Client: Which surface does this binder cover? The target is an Sm domain-containing protein from Pleistophoridae, possibly just one domain of it.

Target sequence: MFDLYKSFIRRRIKVKLNDNSSIEGDLISIDGYLNLALQHVLFYEEGIAEPFVFISCLVKGSNVDYIALR

Starting minibinder, 93 residues: DSDAASFEDLVRFIDDAPDALAADRNRPRRASFSYDDDERRIRVVITIEPTDDGRIEYEIQIIDDDGPVFRVRMRSRREAERVLARLREELER

The predicted pose of the binder on its target:
């Protein structure tokens, strides 16, 4: 599983969080606990159309529901 | 580095960032606030630092009992204040 996720590095991904928020960004690094580092980030709160725009973001893997390629 | 007593103190810290960095250039400045209620215990840490092009970069880190859970960087005061407002709203829900 971890080796599959390493193939997402430098790819644009969508991350769904356990609270139904979501993050879109370029994956810079990922570890075996699904801790993620992203750049060029759009962060969407549930039910809100306007995202936050961040330069970069670190997300603890315990908050991650699933990860998908964009 | 300072301990804030409220979200309003963190907003003030962000608002005062240009003056604070002017007084002590090339040194990142940091403030933190701990929130603890029946449901959760978190620490919010804001770091400001000057960039090479004369702007200010804001970093907000959210730490719970299991360690750092969220860290974001931006160069917009508006976005930094929106993160704080959203976090406050979430904790008061």
């Amino acid at each position: 599983m971890f080796d599959l996720y390493k193939s997402f590095i430098r790819r644009r991904i969508k991350v769904k969080l356990n609270d139904n928020s979501s993050i879109e960004g370029d994956l810079i690094s990922i570890d075996g606990y699904l801790n993620l580092a992203l750049q060029h980030v759009l962060f969407y709160e549930e039910g809100i159309a306007e995202p936050f725009v961040f330069i970069s973001c670190l997300v603890k893997g315990s908050n991650v529901d699933y990860i998908a390629l964009r | 580095d300072s301990d804030a007593a409220s979200f309003e103190d963190l907003v003030r810290f962000i608002d005062d960032a240009p003056d604070a960095l002017a007084a002590d250039r090339n040194r990142p400045r940091r403030a933190s606030f701990s929130y603890d209620d029946d449901e959760r215990r978190i620490r919010v840490v804001i770091t400001i630092e000057p960039t090479d092009d004369g702007r200010i970069e804001y970093e907000i880190q959210i730490i719970d009992d299991d360690g750092p859970v969220f860290r974001v960087r931006m160069r917009s005061r508006r976005e930094a204040e929106r993160v704080l407002a959203r976090l406050r709203e979430e904790l008061e829900r």

Consultant: It covers a strand edge and a neighboring aromatic patch. Binder strand 4 pairs with the backbone of target I55, S56, L58 and K60, while helix 2 lies against target F52, F54 and E45. All structures and binding effects here are computed, not measured.

Client: With that as the baseline, what do D64E, P68K and E79D do? Binder D64 and P68 graze target K60, and E79 grazes target F52 and V53.

Consultant: The calculation strongly disfavors this variant. No reliable pose emerges, so contacts cannot explain it, though the new lysine might repel target K60.

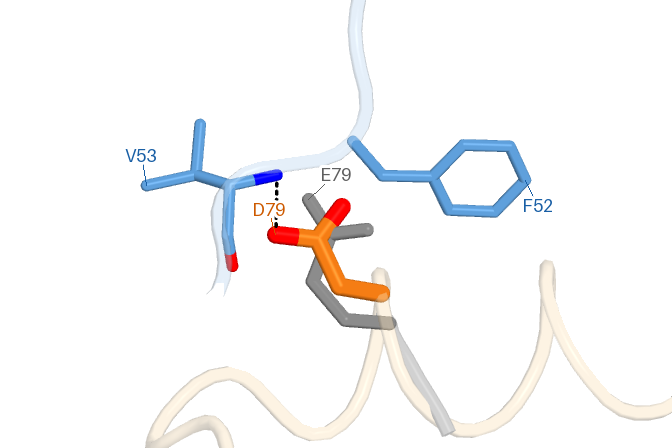
E79D near target F52 and V53, with the old side chain gray, the new one orange and target residues blue. Only one of the repeated predictions is pictured each time, with dashes for its possible hydrogen bonds; the text follows the consensus of the predictions, so the two can differ.

Client: What about G67E, V69I and V83F? G67 has no stable contact, V69 pairs with target K60, and V83 rests on target F52 and F54.

Consultant: This set is favored and becomes the baseline. E67 forms a salt bridge with target K60, I69 and F83 keep their predecessors' partners, and binder F70 gains target I23. Charge pairing and fuller hydrophobic packing may both contribute.

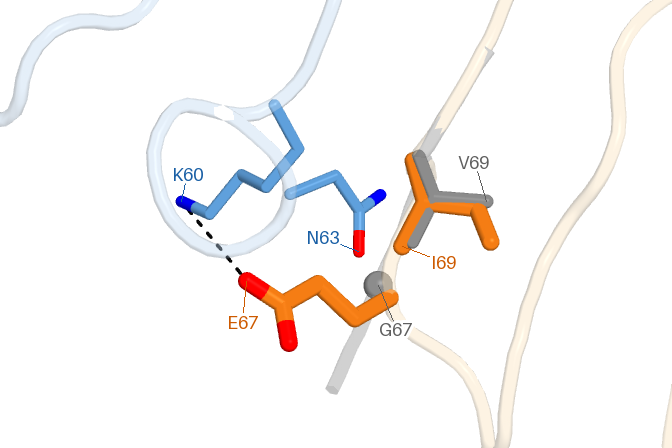
V69I and G67E beside target K60 and N63.

Client: And E79D, F83M and R86K, all in helix 2? E79 skims target F52 and V53, F83 meets F52 and F54, and R86 touches F52 and salt-bridges E45.

Consultant: They are disfavored by the calculation. D79 gains a hydrogen bond to the target V53 backbone, but K86 lacks the salt bridge. Flexible M83, despite reaching target F43, may suit the aromatic patch less than a ring does.

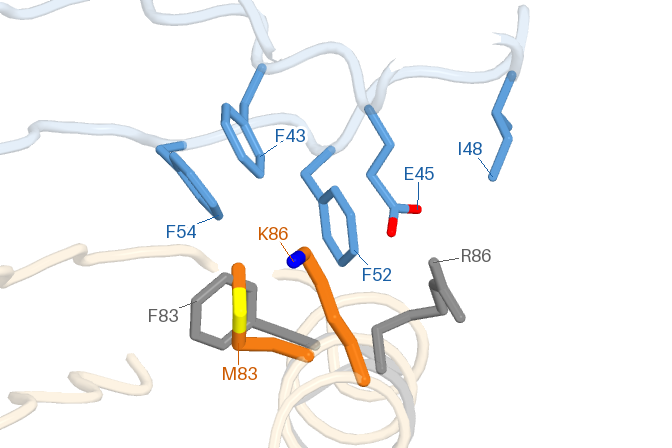
R86K and F83M among target F43, E45, F52 and F54.

Client: Suppose E79D comes with I46V and R86F? I46, in strand 2, has no lasting target contact, while R86 holds target E45 and F52.

Consultant: The calculation is about indifferent, so the baseline stays. D79 again bonds to target V53, F86 lies against target F43 and E45, and V46 stays uninvolved. The new contacts may offset the lost salt bridge.

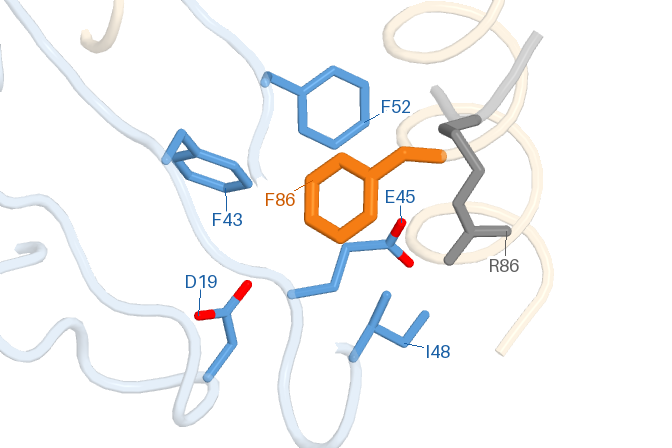
R86F with target F43, E45 and F52.

Client: How do E57Y, V72H and E79M fare? E57, in strand 3, touches target I55, V72 sits on target F54 and C57, and E79 brushes F52 and V53.

Consultant: They are heavily disfavored, with no dependable pose. One possibility is that a larger, polar histidine fits poorly against target F54.

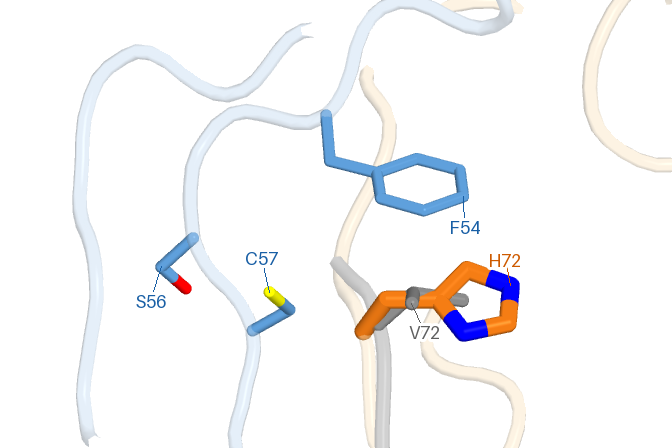
V72H beside target F54, S56 and C57.

Client: What of F70Y, R73Y and R86E? F70 nestles against target I23, C57 and V59, R73 pairs with target I55 and S56, and R86 bridges to E45.

Consultant: The calculation strongly disfavors them and cannot place the binder with confidence. E86 would probably repel target E45, and Y70 would bring a hydroxyl into a greasy site.

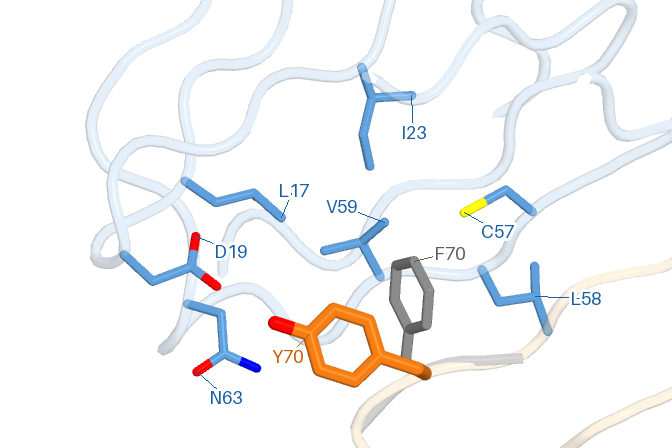
F70Y, laid onto the baseline's pose, near target I23, C57 and V59.

Client: Take E57V, R82H and R86N. E57 contacts target I55, R82 touches target F52 and bonds to the P51 backbone, and R86 pairs with E45.

Consultant: This variant is also sharply disfavored. Its pose is uncertain, but replacing both arginines plausibly strips helix 2 of its long polar anchors.

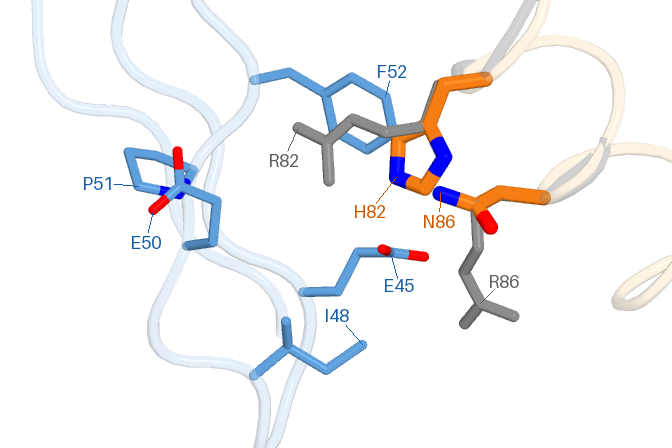
R86N and R82H, overlaid on the baseline's pose, with target E45, P51 and F52.

Client: And F70K, R71V and F83L? F70 occupies the site around target C57, R71 pairs with target L58, and F83 covers F52 and F54.

Consultant: The calculation disfavors them. K70 makes only glancing contacts and L83 loses target F54, suggesting poorer hydrophobic packing. V71 keeps the pairing, which runs through backbone atoms.

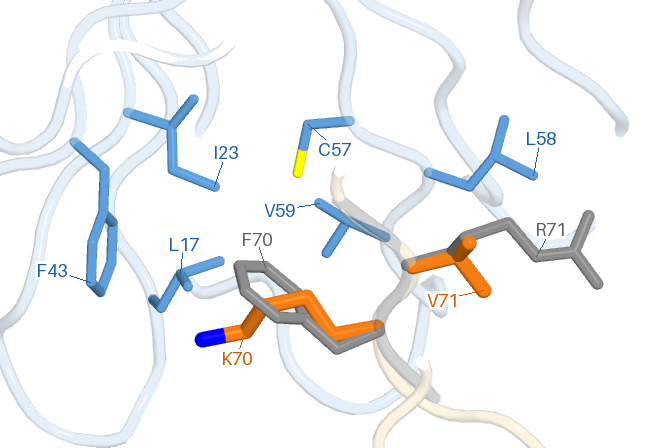
F70K and R71V near target I23, F43, C57 and L58.

Client: What happens with V72L, R75A and R82K? V72 touches target F54 and C57, loop residue R75 leans on target I55, and R82 meets P51 and F52.

Consultant: They are neither favored nor disfavored, and are not kept. L72 retains target F54, K82 retains F52, and A75 hardly reaches I55. Neither arginine appears essential.

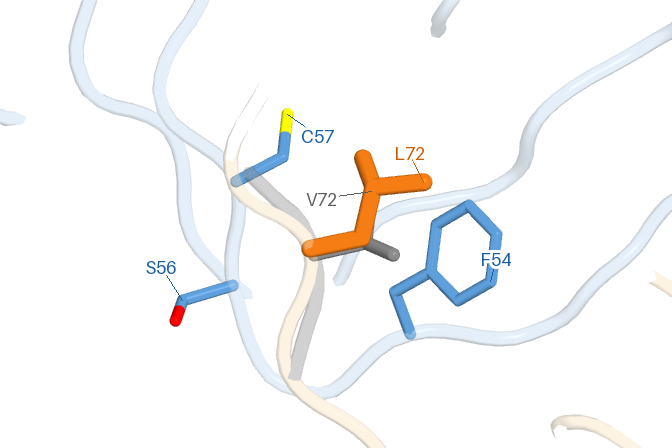
V72L next to target F54, S56 and C57.

Client: Consider E67W, I69W and F70V in strand 4. The first two positions engage target K60, and F70 contacts target I23, C57 and V59.

Consultant: The combination is strongly disfavored and yields no trustworthy pose. Tryptophan cannot form the salt bridge, two bulky rings may crowd the strand edge, and valine probably underfills its site.

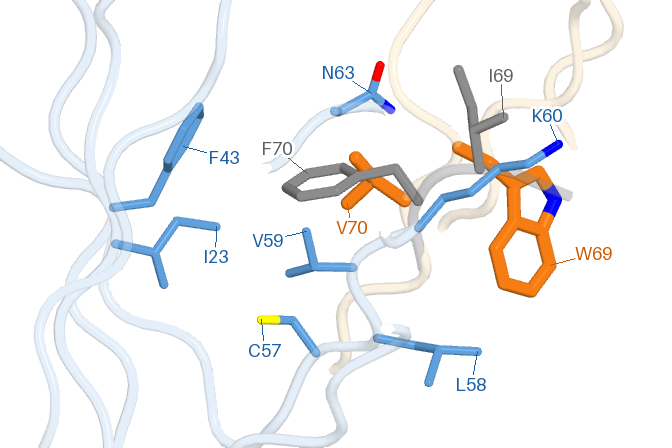
I69W and F70V with target I23, C57, V59 and K60.

Client: How about I69L, F70Y and M74I? I69 lies on target K60, F70 on I23, C57 and V59, and M74 on F54.

Consultant: The calculation disfavors them by a wide margin. I74 keeps target F54, but L69 shifts its packing to target N63, Y70 makes only faint contacts, and binder E67 loses its salt bridge. Even conservative mutations seem able to unsettle this end of the strand.

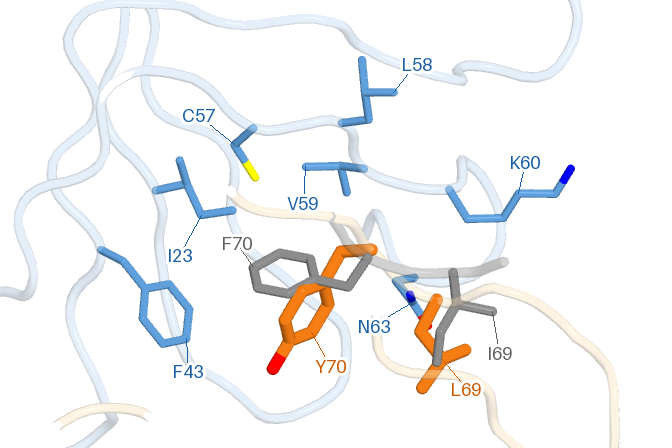
F70Y and I69L near target L58, V59, K60 and N63.

Client: And E57I, E79K and R86K? E57 touches target I55, E79 skims F52 and V53, and R86 salt-bridges E45.

Consultant: These are heavily disfavored. I57 lets go of the target, K79 remains peripheral, and K86 touches target E45 without a salt bridge. Either lost interaction could matter.

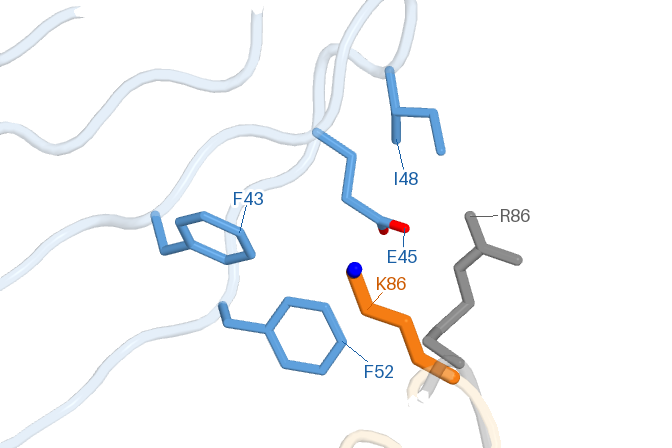
R86K beside target F43, E45 and F52.

Client: What do F70P, R73K and F83Y give? F70 and F83 cover the target's hydrophobic patch, and R73 pairs with target I55 and S56.

Consultant: A variant that the calculation disfavors. The binder adopts a different pose, with P70 on target V64, K73 pairing with target I67 and L69, and Y83 on target L4 and F8. Proline lacks a backbone NH and distorts strands, which may prompt the move.

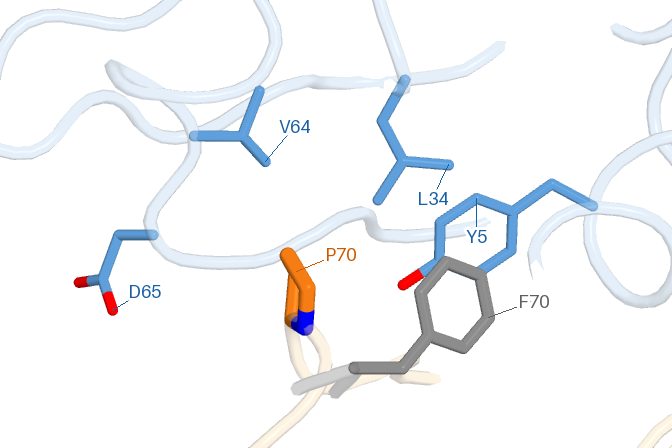
F70P, with the old binder laid onto the new pose, near target Y5, L34, V64 and D65.

Client: What about I69Y, V72W and F83W? I69 contacts target K60, while V72 and F83 share target F54.

Consultant: They are strongly disfavored, and no convincing pose appears. Two tryptophans converging on target F54 may simply be too large.

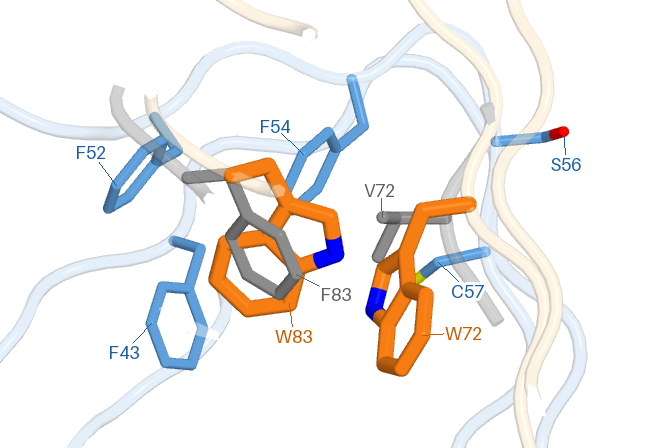
F83W and V72W around target F43, F52, F54 and C57.

Client: And I69L, R71M and E79K? I69 pairs with target K60, R71 with L58, and E79 grazes F52 and V53.

Consultant: The calculation sharply disfavors this set. Both backbone pairings survive, but L69 again leans toward target N63, binder F70 loses target C57, and binder E57 loses I55. Pairing alone is apparently not enough.

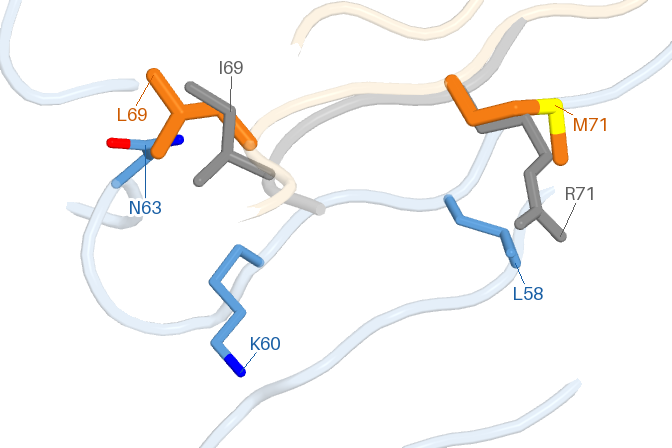
I69L and R71M along target L58, K60 and N63.

Client: Suppose I69L accompanies E67S and E79A? E67 salt-bridges target K60, I69 rests on it, and E79 lightly touches target F52 and V53.

Consultant: That is strongly disfavored too. L69 stays on target K60, A79 just grazes F52, and S67 offers K60 only a hydrogen bond. The lost charge may matter, though every variant containing I69L has fared badly.

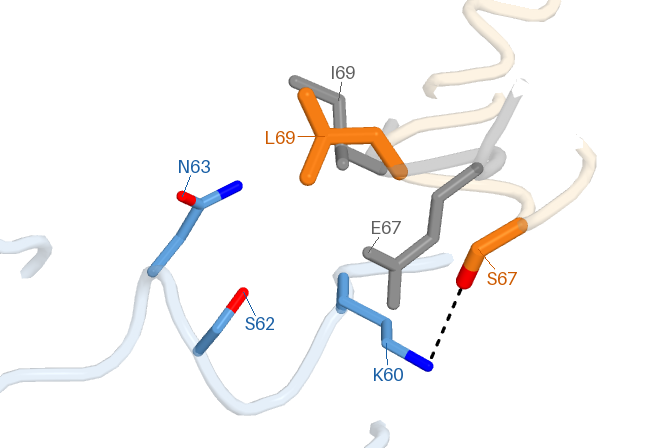
I69L and E67S by target K60, S62 and N63.

Client: How do R71A, R86F and E89R compare? R71 pairs with target L58, R86 holds E45 and F52, and E89, in helix 2, has no regular partner.

Consultant: The calculation favors them, making this the baseline. A71 keeps the pairing, F86 and binder F83 both reach target F43, and R89 salt-bridges target E45. The earlier variant with R86F made no headway, so supplying a replacement bridge may be what lets the ring pay off.

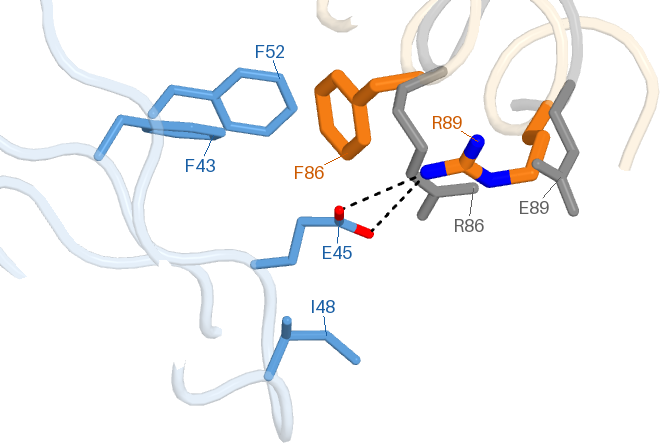
R86F and E89R with target F43, E45 and F52.

Client: From there, what of V72I, R75L and F83V? V72 touches target F54 and C57, R75 touches I55, and F83 spans F43, F52 and F54.

Consultant: They are heavily disfavored. L75 keeps target I55, but V83 loses F43, I72 loses C57, and binder F70 slips from target I23, F43 and C57 toward L17 and N63. The aromatic cluster probably loosens.

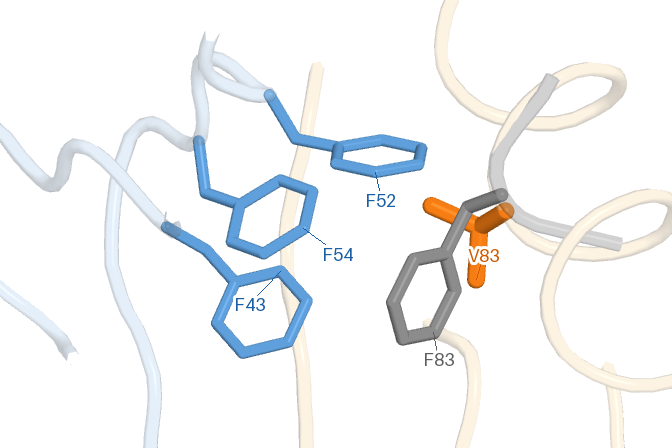
F83V against target F43, F52 and F54.

Client: And S34D, V72A and E79D? S34, in strand 1, has no stable contact, V72 meets target F54 and C57, and E79 skims F52 and V53.

Consultant: This variant is favored by the calculation and carried forward. A72 keeps target F54, binder F70 now reaches it too, and D79 rests on target F52 and bonds to the V53 backbone. D34 stays uninvolved. Shorter side chains may let the surfaces settle closer, though no mutation is isolated.

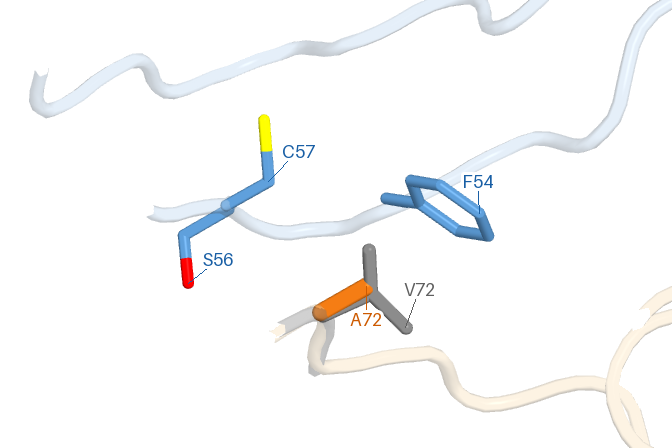
V72A near target F54, S56 and C57.

Client: Which design is best overall?

Consultant: That one, which the calculation strongly favors over the start. It carries S34D, G67E, V69I, R71A, V72A, E79D, V83F, R86F and E89R, and its interface is confidently predicted.

Final sequence: DSDAASFEDLVRFIDDAPDALAADRNRPRRASFDYDDDERRIRVVITIEPTDDGRIEYEIQIIDDDEPIFAARMRSRRDAERFLAFLRRELER

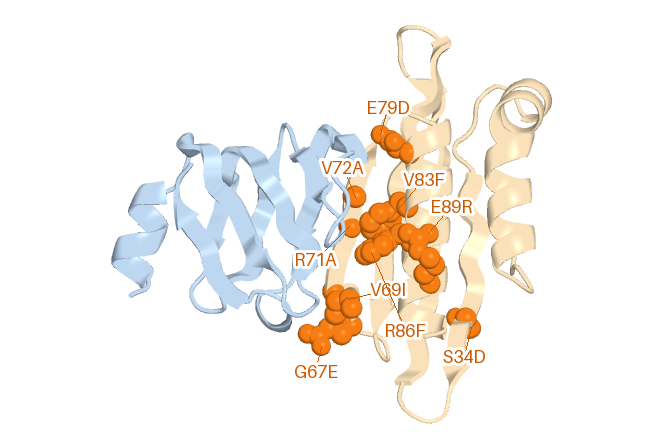
The final complex, with the target pale blue, the binder pale orange and side chains changed from the start as orange spheres.

Client: So what does this target want from a binder?

Consultant: The predictions favor a strand whose positions 69, 71 and 73 pair with the target backbone, with isoleucine at 69 and alanine sufficing at 71 and 72. Beside it, they favor phenylalanines at 70, 83 and 86 over the patch formed by target F43, F52 and F54. Around the rim, they favor binder E67 against target K60, R89 against target E45, and D79 at the target V53 backbone.

Because the mutations come in groups, individual roles remain inferences. Still, the predictions argue against replacing binder E57, E67, F70 or F83, against leucine or aromatics at 69 and bulky rings at 72, and against leaving target E45 without a positive partner.